# Reading the binding site on a small sulfur carrier protein, mutation by mutation

Start with the phenylalanine near the very end of the target chain. It sits in an exposed tail, with two prolines before it and an alanine and two glycines after it, and it is the residue an antibody can most easily build a pocket around. The target is the molybdopterin synthase sulfur carrier subunit from Bacteroidota, a small protein whose C-terminal glycine carries the sulfur used in making molybdenum cofactor. The binder is an antibody Fv, a VH paired with a VL.

Every structure and every binding outcome here is a model prediction, so experiments might well show something different.

Target sequence: MKVCVKYFGMIAESAGKIEEVLELEQGLSIKELKDQQLKKYQIRDAESVQIAVNQNLDNEVELKDGDEVAFLPPFAGG

Starting design, VH then VL: VH: QVQLQQPGSELVRPGASVKLSCKASGYDFTDDWLHWVKQRPGQGLEWIGNIFPALALKNYNEKFKRKATLTVDTSSNTAYMELSSLTSEDSAVYFCTVESMKYWGQGTSVTVSS VL: DVVMTQTPLSLPVSLGDQASISCRSSQSLDDSDGNTSLHWYLQKPGQSPKLLIYKVSNRASGVPDRFSGSGSGTDFTLKISRVEAEDLGVYFCSQTHKNTTTFGGGTKLEIK

The two are predicted to dock like this:
């Protein structure tokens, strides 16, 4: 499946890009995607990063082909 | 230098609405959460909600979902909060805050007076 | 919603004393990822809140080392090793969980 990943704030600076299209295995979870991309780009404070899927922050569903996944800065804390 | 400019005060009548502004500078306005916080005189802080301007993505404290409406104007780097159906319980100082709630505006004092 | 309870409500001190402020949450703030989004603010009279401590124990930039934070689970503490005049004001804890932020009721640090 293909997803568009977008990076905001200091996450974009660490990744060296603002977006990319990823080819993912079916059934990859939102948490697994978050963990792999934060590890790939060595982003500190990884647990504080917020994820929105199709502009929705409460993401209990599986990723689907064509989803937009946004990596957002934390609400609070430094 | 991050700065948030808010008007000092607003005097409004019960039942009316008011639109509070928060003009931001010194950081990428579209690329961070902007939060609104209420403080009644002599009382604590209540988080109202936030907005992520690049996506117009909003979160509201359930208590304020029917009271507050958050918007932004990215061309002027200004966030807005509209408070509707004002009562004396809405008389408070309202702050905006950004960069993980590190930088705060000086607040707007709203007085609802008959 | 997570309720944050601070004690004491008022803390009279002499300059140079140690001060200790407690913050308790209605549920554990330790999430499955090990995050603890518990923060401390100081609001001086007539001013906006200022971030002191983030994520339990990390001092914000420019905050003196006489401020320290600790705790886990539901119990958190802010300590000031030697109170100075500029430390007087109201201290708030806050937490963020599941897209919601809540604040404690505040602790007023004042001179005896």
């Amino acid at each position: 499946m293909k997803v568009c990943v977008k990076y905001f704030g200091m996450i974009a600076e660490s990744a060296g890009k603002i977006e990319e299209v990823l080819e993912l295995e079916q059934g990859l979870s939102i948490k697994e995607l978050k963990d792999q991309q934060l590890k790939k780009y060595q982003i500190r404070d990884a647990e504080s990063v917020q994820i929105a899927v199709n502009q929705n922050l409460d993401n209990e569903v599986e990723l689907k082909d064509g989803d937009e996944v946004a990596f957002l800065p934390p609400f609070a804390g430094g | 230098q991050v700065q948030l400019q808010q008007p000092g005060s607003e005097l409004v009548r019960p039942g009316a609405s008011v639109k509070l502004s928060c003009k931001a500078s010194g950081y990428d306005f579209t690329d961070d959460w902007l939060h609104w916080v209420k403080q009644r005189p002599g009382q604590g802080l209540e988080w109202i909600g936030n907005i992520f301007p690049a996506l117009a993505l909003k979160n509201y404290n359930e208590k304020f979902k029917r009271k507050a409406t958050l918007t932004v104007d990215t061309s002027s780097n200004t966030a807005y909060m509209e408070l509707s159906s004002l009562t004396s319980e809405d008389s408070a100082v309202y702050f905006c805050t950004v960069e993980s709630m590190k930088y705060w505006g000086q607040g707007t004092s709203v007085t609802v007076s008959s | 919603d997570v309720v944050m309870t601070q004690t004491p409500l008022s803390l009279p001190v002499s300059l140079g004393d140690q001060a200790s402020i407690s913050c308790r949450s209605s549920q554990s703030l330790d999430d499955s990822d090990g995050n603890t989004s518990l923060h401390w603010y100081l609001q001086k009279p007539g001013q906006s809140p200022k971030l002191l401590i983030y994520k339990v124990s990390n001092r914000a930039s420019g905050v003196p080392d006489r401020f320290s934070g600790s705790g886990s689970g539901t119990d958190f503490t802010l300590k000031i090793s030697r109170v100075e005049a500029e430390d007087l004001g109201v201290y708030f804890c806050s937490q963020t969980h599941k897209n919601t932020t809540t604040f404690g009721g505040g602790t007023k640090l004042e001179i005896k």

Numbers run straight along each chain as shown, not by an antibody numbering scheme.

## The starting interface

The target's Phe75 is held by VH Trp33 and His35 and by VL Thr96 and Asn99. Beside it, the target's Phe8, Leu72 and Pro73 form a greasy patch under VH Trp33 and Phe52. The tail beyond Phe75 (Ala76, Gly77, Gly78) runs between VH Ser100 and Met101 and VL His39 and Tyr54. On the VL side the target turns acidic, with Asp45 and Glu47 facing CDR-L1 and CDR-L2.

This is the first working design. Any mutant predicted to bind better replaces it, and the next mutations are made on top.

## CDR-H3 and CDR-L3 along the tail

The first mutant is VH S100K + VL N99R. VH Ser100 sits against the target's Ala76 and Gly77 and hydrogen-bonds to Gly77, while VL Asn99 rests on Phe75. In the event of these two mutations, affinity for the target will probably increase, so both are carried forward. Lys100 now reaches Met10, Pro74 and Gly78 as well, and keeps a backbone hydrogen bond with Gly77. Arg99 adds Leu57 and a salt bridge with Asp58. The likely reason is longer side chains, plus a positive charge near an acid, though the two mutations aren't separated.

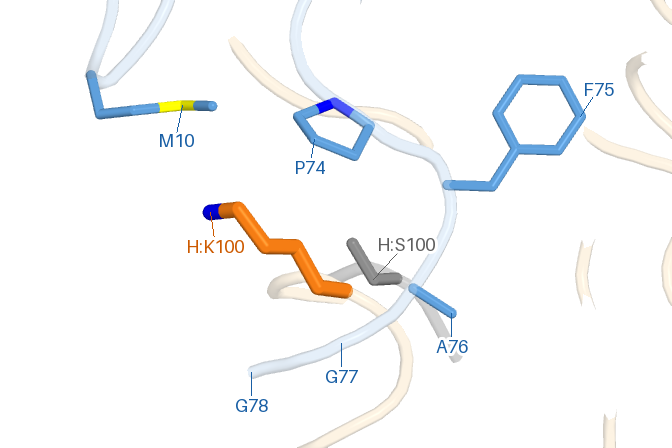
VH S100K, with the old side chain in gray, the new one in orange and the target's Met10, Pro74, Phe75, Ala76, Gly77 and Gly78 in blue. Here and below, any dashes link polar atoms that lie close in one sampled model; the text counts only contacts that most of the models share.

## CDR-H2 and the light-chain loops

Next, consider VH L57A + VL D31N + N35I + T101V. VH Leu57 packs against the target's Gln55 and Leu57. VL Asp31 leans on Glu47 with its own negative charge close to both Glu47 and Asp45, and VL Asn35 and Thr101 make only marginal contact. This mutant tends to improve binding in the model, and all four mutations join the working design. VH Ala57 still meets the target's Leu57, VL Asn31 hydrogen-bonds to Asp45, and VL Ile35 packs against Asp45. Removing the like charge at VL 31 probably helps, but nothing here isolates it.

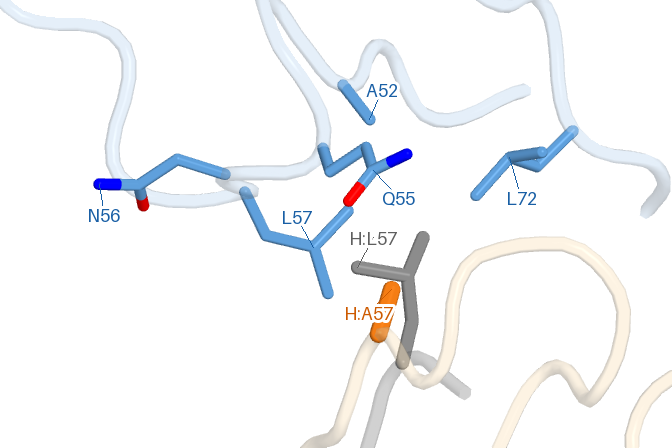
VH L57A, with the target's Ala52, Gln55, Asn56, Leu57 and Leu72.

Now VH A54G + A57G + M101Y + VL R99S. In the working design VH Ala54 touches the target's Phe8, VH Ala57 touches Leu57 and VH Met101 touches Ala76. VL Arg99 packs on Gln50 and Leu57 and hydrogen-bonds to the backbone of Leu57. Binding was evaluated for the combination, which is predicted to hurt binding, so the working design stays. Gly54 and Tyr101 hold no lasting contact, Gly57 only grazes Leu57, and Ser99 shifts to Phe75. Lost side-chain bulk is a plausible cause.

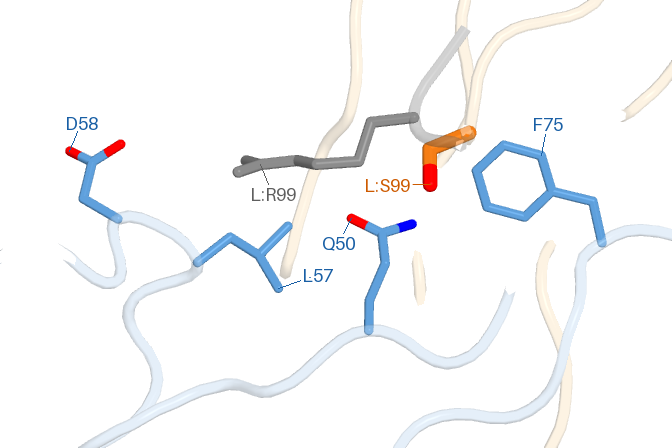
VL R99S, with the target's Gln50, Leu57, Asp58 and Phe75.

VH F52Y + VL T96I is a gentler pair. VH Phe52 covers the target's Phe8, Leu72 and Pro73, and VL Thr96 sits on Phe75 and Ala76. The mutant was evaluated for its effect on binding to the target, and the predicted call is unfavorable; neither mutation is kept. Both new residues touch the same target residues as before. Elsewhere, VH His35 loses its hydrogen bond to the backbone of Phe75. Tyrosine's added polar group may suit the greasy patch less well, but the direct contacts don't show it.

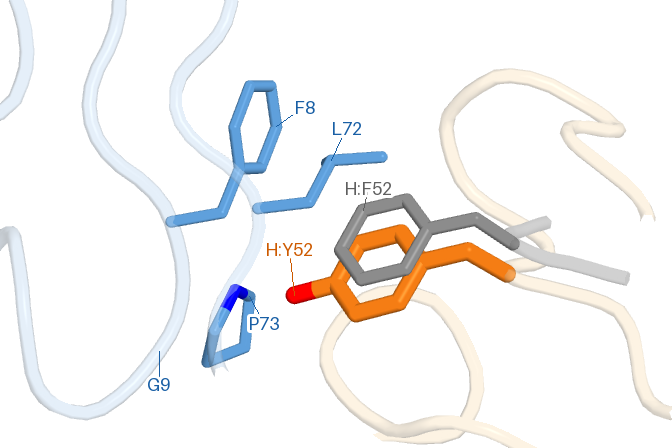
VH F52Y, with the target's Phe8, Gly9, Leu72 and Pro73.

The next mutant is VH K100A + VL N31D + T36R + V101R. VH Lys100 packs on the target's Ala76 and Gly77 and shares a backbone hydrogen bond with Gly77. VL Asn31 bonds to Asp45, VL Val101 grazes Phe75, and VL Thr36 touches nothing. In the event of this set, affinity will probably decrease, and the working design is unchanged. Ala100 reaches only Ala76, Asp31 is again an acid beside acids, Arg36 finds no partner, and Arg101 packs on Phe75. The shorter residue 100 and the returned negative charge are both reasonable suspects.

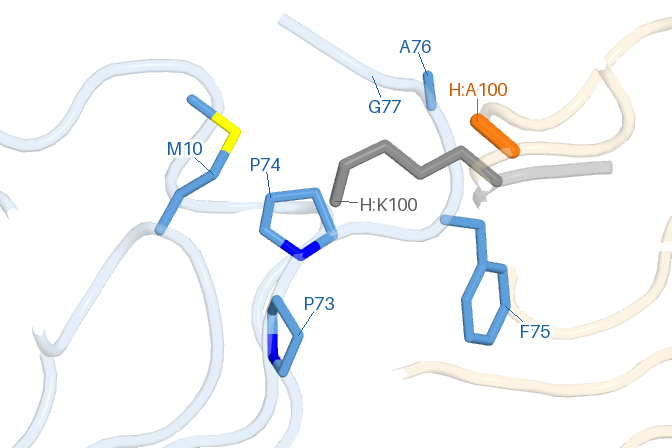
VH K100A, with the target's Met10, Pro73, Pro74, Phe75, Ala76 and Gly77.

Consider VH A54P + N59Y + VL D33G + R99P. VH Ala54 touches the target's Phe8 and VH Asn59 touches Phe75. VL Asp33 hydrogen-bonds to the backbones of Asp45 and Ala46, and VL Arg99 holds Gln50 and Leu57. This mutant tends to worsen binding, with a large predicted loss, and is dropped. Pro54 still meets Phe8, and Tyr59 even adds Leu57. On the VL side, though, Gly33 and Pro99 keep only faint contact, probably because neither has a polar side chain to replace the lost hydrogen bonds.

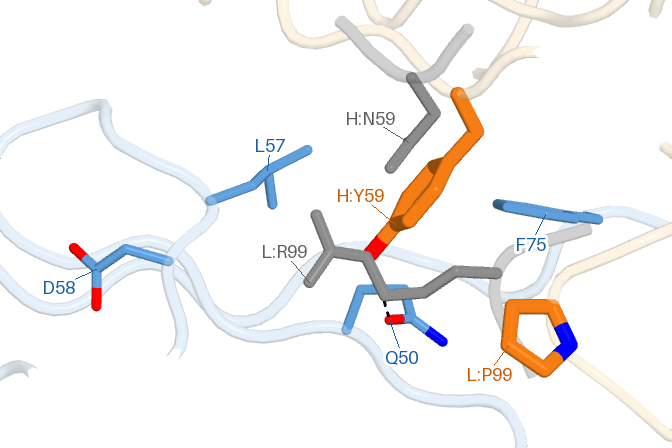
VL R99P and VH N59Y, with the target's Gln50, Leu57, Asp58 and Phe75.

VH N50Q + VL I35V + S37D looks conservative on paper. VH Asn50 packs on the target's Phe75, VL Ile35 packs on Asp45, and VL Ser37 lies at the margin of Ser48. Binding was evaluated for this trio, which is predicted to hurt binding badly, so the working design stands. Gln50 still packs on Phe75, Val35 loosens from Asp45, and Asp37 remains marginal. These small changes don't account for so large a drop.

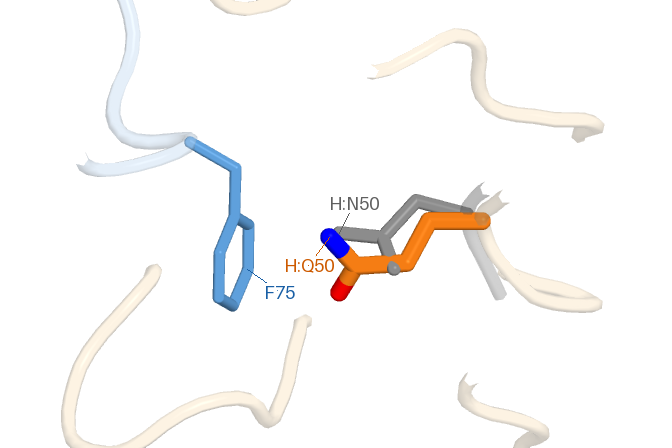
VH N50Q, with the target's Phe75.

## CDR-L1 against the acidic patch

VL D30N + N31R + S37D + T96I stays within the light chain. Asp30 touches nothing, Asn31 bonds to the target's Asp45 and packs on Glu47, Ser37 is marginal, and Thr96 sits on Phe75 and Ala76. The mutant was evaluated for its effect on binding, and the predicted call is neutral, so the working design is kept. Arg31 forms salt bridges with Asp45 and Glu47, as its charge would suggest, but VL Asp33 loses its hydrogen bond to the backbone of Asp45, which may cancel the gain. T96I and S37D both appeared in losing mutants, yet here they come without a loss, so neither looks ruinous by itself.

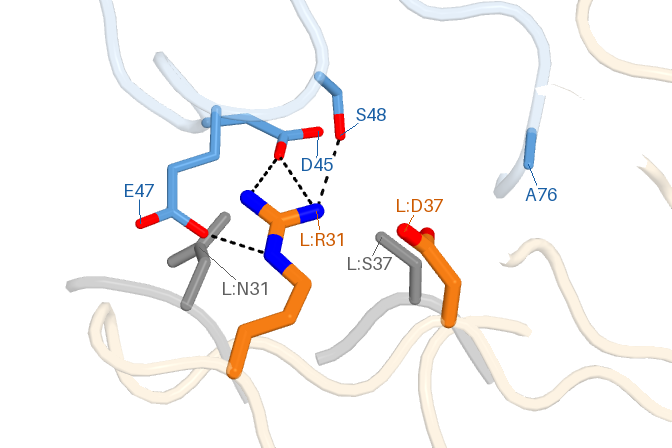
VL N31R and S37D, with the target's Asp45, Glu47, Ser48 and Ala76.

The next mutant is VH H35L + VL I35K + H39T. VH His35 packs on the target's Phe75 and hydrogen-bonds to its backbone, VL Ile35 packs on Asp45, and VL His39 packs on Ala76. In the event of these mutations, affinity will probably decrease, and none is adopted. Leu35 keeps the packing but has no polar group for the hydrogen bond. VL Lys35 makes no lasting contact despite the acids nearby, and the smaller Thr39 barely reaches Gly77.

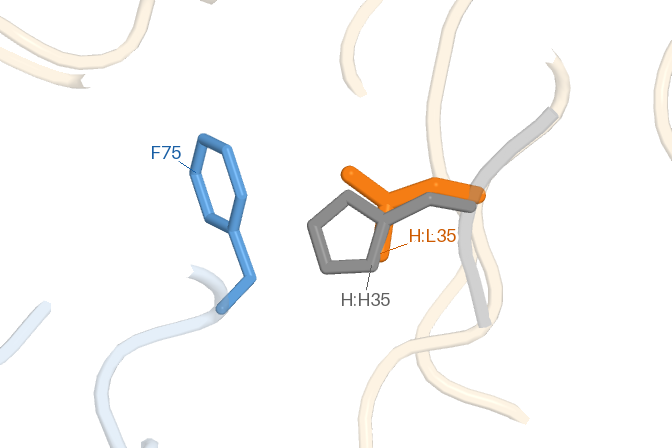
VH H35L, with the target's Phe75.

Consider VL D30N + S37E + T96R. As before, Asp30 is idle, Ser37 sits at the edge of the target's Ser48, and Thr96 packs on Phe75 and Ala76. This mutant tends to worsen binding by prediction, and the working design holds. Arg96 gains a hydrogen bond to Ser48, but Glu37 brings a negative charge close to Asp45, which is the likeliest liability. VH Lys100 also loses its backbone hydrogen bond with Gly77.

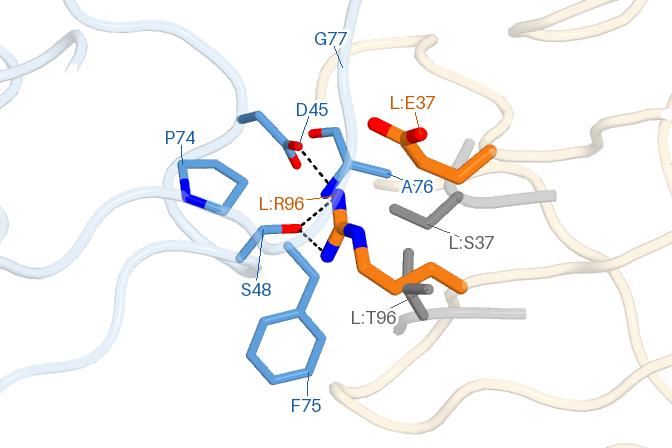
VL T96R and S37E, with the target's Asp45, Ser48, Pro74, Phe75, Ala76 and Gly77.

## The VH pocket around Phe75

VH H35Y + N50D + VL N31S returns to the pocket. VH His35 and Asn50 both pack on the target's Phe75, the histidine also bonding to its backbone, and VL Asn31 bonds to Asp45. Binding was evaluated for the three together, which are predicted to hurt binding severely; all are discarded. Tyr35 keeps the hydrogen bond and adds Ala76, and Asp50 still packs on Phe75. The shorter Ser31 loses Asp45, but that seems too little to explain the whole drop.

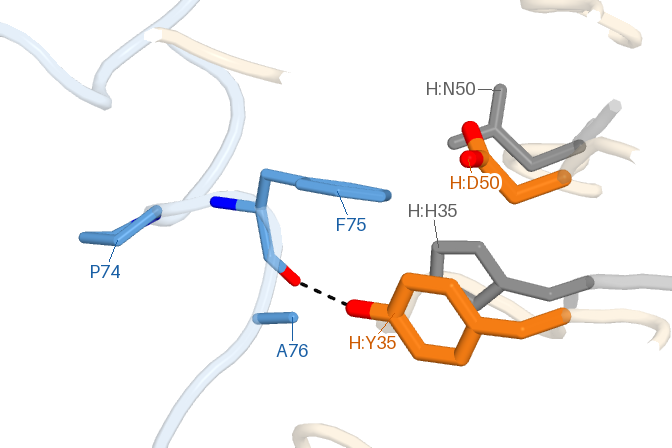
VH H35Y and N50D, with the target's Pro74, Phe75 and Ala76.

VH W33P + F52W changes two large aromatics at once. Trp33 packs on the target's Leu72, Pro73 and Phe75 and hydrogen-bonds to the backbone of Pro73, while Phe52 covers Phe8, Leu72 and Pro73. The mutant was evaluated for its effect on binding, and the predicted call is strongly unfavorable, leaving the working design in place. The model no longer settles on a trustworthy placement, so there are no new contacts to read. Proline lacks tryptophan's broad aromatic surface, which may be the main loss.

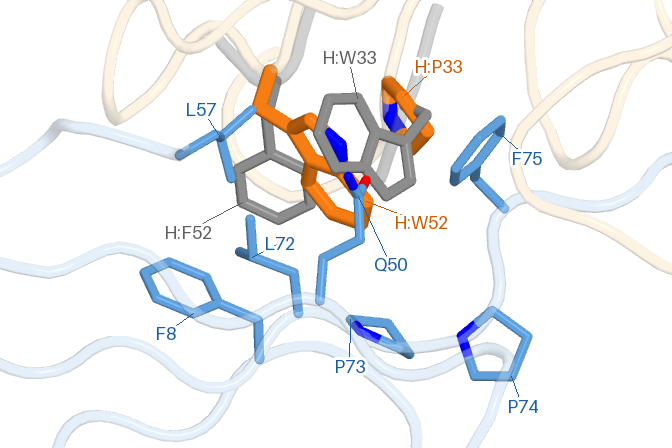
VH F52W and W33P, with the target's Phe8, Gln50, Leu57, Leu72, Pro73, Pro74 and Phe75.

The next mutant is VH D31K + N50D + K100P + VL Y54F. VH Asp31 touches the target's Phe8 and bonds to the backbone of Gly9, Asn50 packs on Phe75, and Lys100 holds Ala76 and Gly77. VL Tyr54 packs on Gly77 and Gly78. In the event of all four, affinity will probably decrease, so the working design remains. Lys31 and Phe54 lose their contacts, Asp50 only skims Phe75, and Pro100 touches Phe75 and Ala76 but not Gly77. Proline's shorter reach is one likely factor among several.

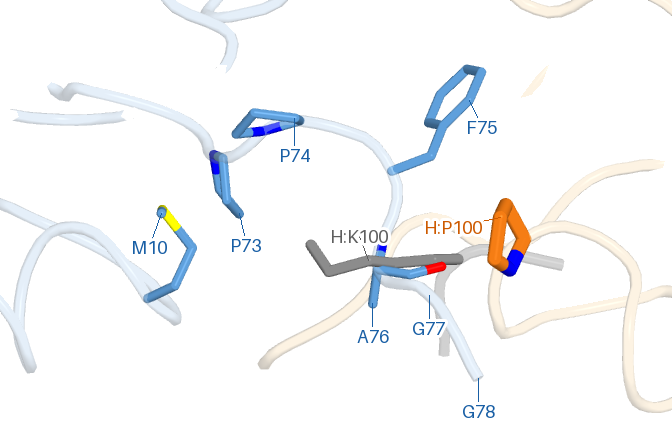
VH K100P, with the target's Met10, Pro73, Pro74, Phe75, Ala76, Gly77 and Gly78.

## CDR-L1 and the interface rim

Consider VH K58I + E99N + VL S37N. VH Lys58 just brushes the target's Leu57, VH Glu99 touches nothing, and VL Ser37 is marginal at Ser48. This mutant tends to improve binding in the model, and its three mutations enter the working design. Ile58 and Asn99 contact the target no more than their predecessors did, whereas VL Asn37 now hydrogen-bonds to both Asp45 and Ser48. A longer, polar, uncharged side chain plausibly suits that spot, though the VH mutations could contribute too.

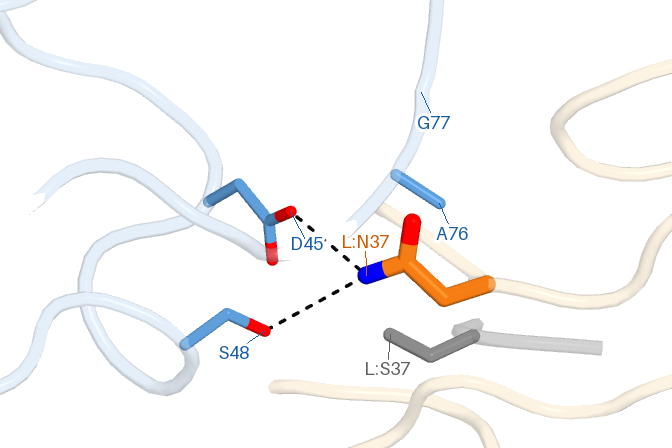
VL S37N, with the target's Asp45, Ser48, Ala76 and Gly77.

VL S32K + K98D stays on the same side. Ser32 hydrogen-bonds to the target's Glu47 through both backbone and side chain, and Lys98 lightly touches Glu47, Ser48 and Phe75. Binding was evaluated for the pair, which is predicted to neither help nor hurt, so the working design is retained. Lys32 keeps the backbone bond and packs on Glu47, a sensible match of charge, but Asp98 loses contact and VL Asp33 loses its hydrogen bonds to Arg44 and Asp45. Gains and losses may simply balance.

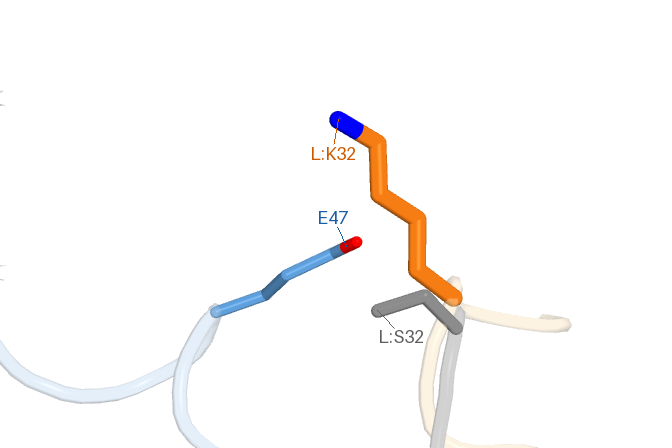
VL S32K, with the target's Glu47.

## CDR-H2 over the greasy patch

VH N50L + F52R + L55F rebuilds the middle of CDR-H2. Asn50 packs on the target's Phe75, Phe52 on Phe8, Leu72 and Pro73, and Leu55 on Gln55 and Leu72. The mutant was evaluated for its effect on binding, and the predicted call is strongly unfavorable; the working design is unchanged. Again the model gives no dependable placement to read. Arginine's charge is a poor match for the greasy surface Phe52 covered, which may be part of the cause.

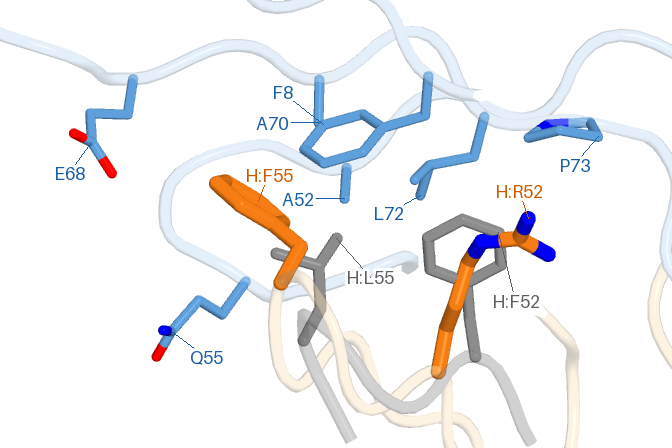
VH L55F and F52R, with the target's Phe8, Ala52, Gln55, Glu68, Ala70, Leu72 and Pro73.

## The final design

The best design overall is the working design as it stood after VH K58I + E99N + VL S37N. It carries VH L57A, K58I, E99N and S100K, with VL D31N, N35I, S37N, N99R and T101V, and is predicted to bind far better than the start.

Final design, VH then VL: VH: QVQLQQPGSELVRPGASVKLSCKASGYDFTDDWLHWVKQRPGQGLEWIGNIFPALAAINYNEKFKRKATLTVDTSSNTAYMELSSLTSEDSAVYFCTVNKMKYWGQGTSVTVSS VL: DVVMTQTPLSLPVSLGDQASISCRSSQSLDNSDGITNLHWYLQKPGQSPKLLIYKVSNRASGVPDRFSGSGSGTDFTLKISRVEAEDLGVYFCSQTHKRTVTFGGGTKLEIK

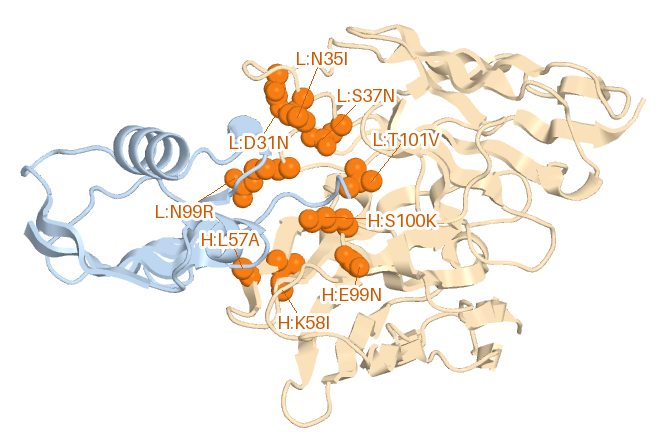
The whole final complex, with the target in pale blue, the binder in pale orange and the side chains that differ from the start as orange spheres.

## What this target wants from a binder

The predictions favor an aromatic VH pocket around Phe75 and the neighboring greasy patch. That means Trp at VH 33 and Phe at VH 52, with His at 35 and Asn at 50. Every mutant that changed one of these four was predicted to be worse, even when the replacement was similar, but always in company, so the cost of each change is uncertain.

Along the tail, Lys at VH 100 is favored over Ser, Ala and Pro, though never tested alone. At the edge of CDR-H2, small Ala at 54 and 57 looks better than Gly, and Pro at 54 came with a large loss. Arg at VL 99 did better than Asn, Ser or Pro in the sets tried.

Facing Asp45 and Glu47, the predictions favor uncharged polar or positive side chains at VL 31, where Asn and Arg both hold up, and Asn at VL 37. Extra acid is best avoided here, although Asp at VL 37 was tolerated once. Positive charge isn't a cure-all either: Lys at VL 35, where Ile is preferred, came with a loss. VL Asp33 is an exception among the acids, probably because it hydrogen-bonds to the target's backbone.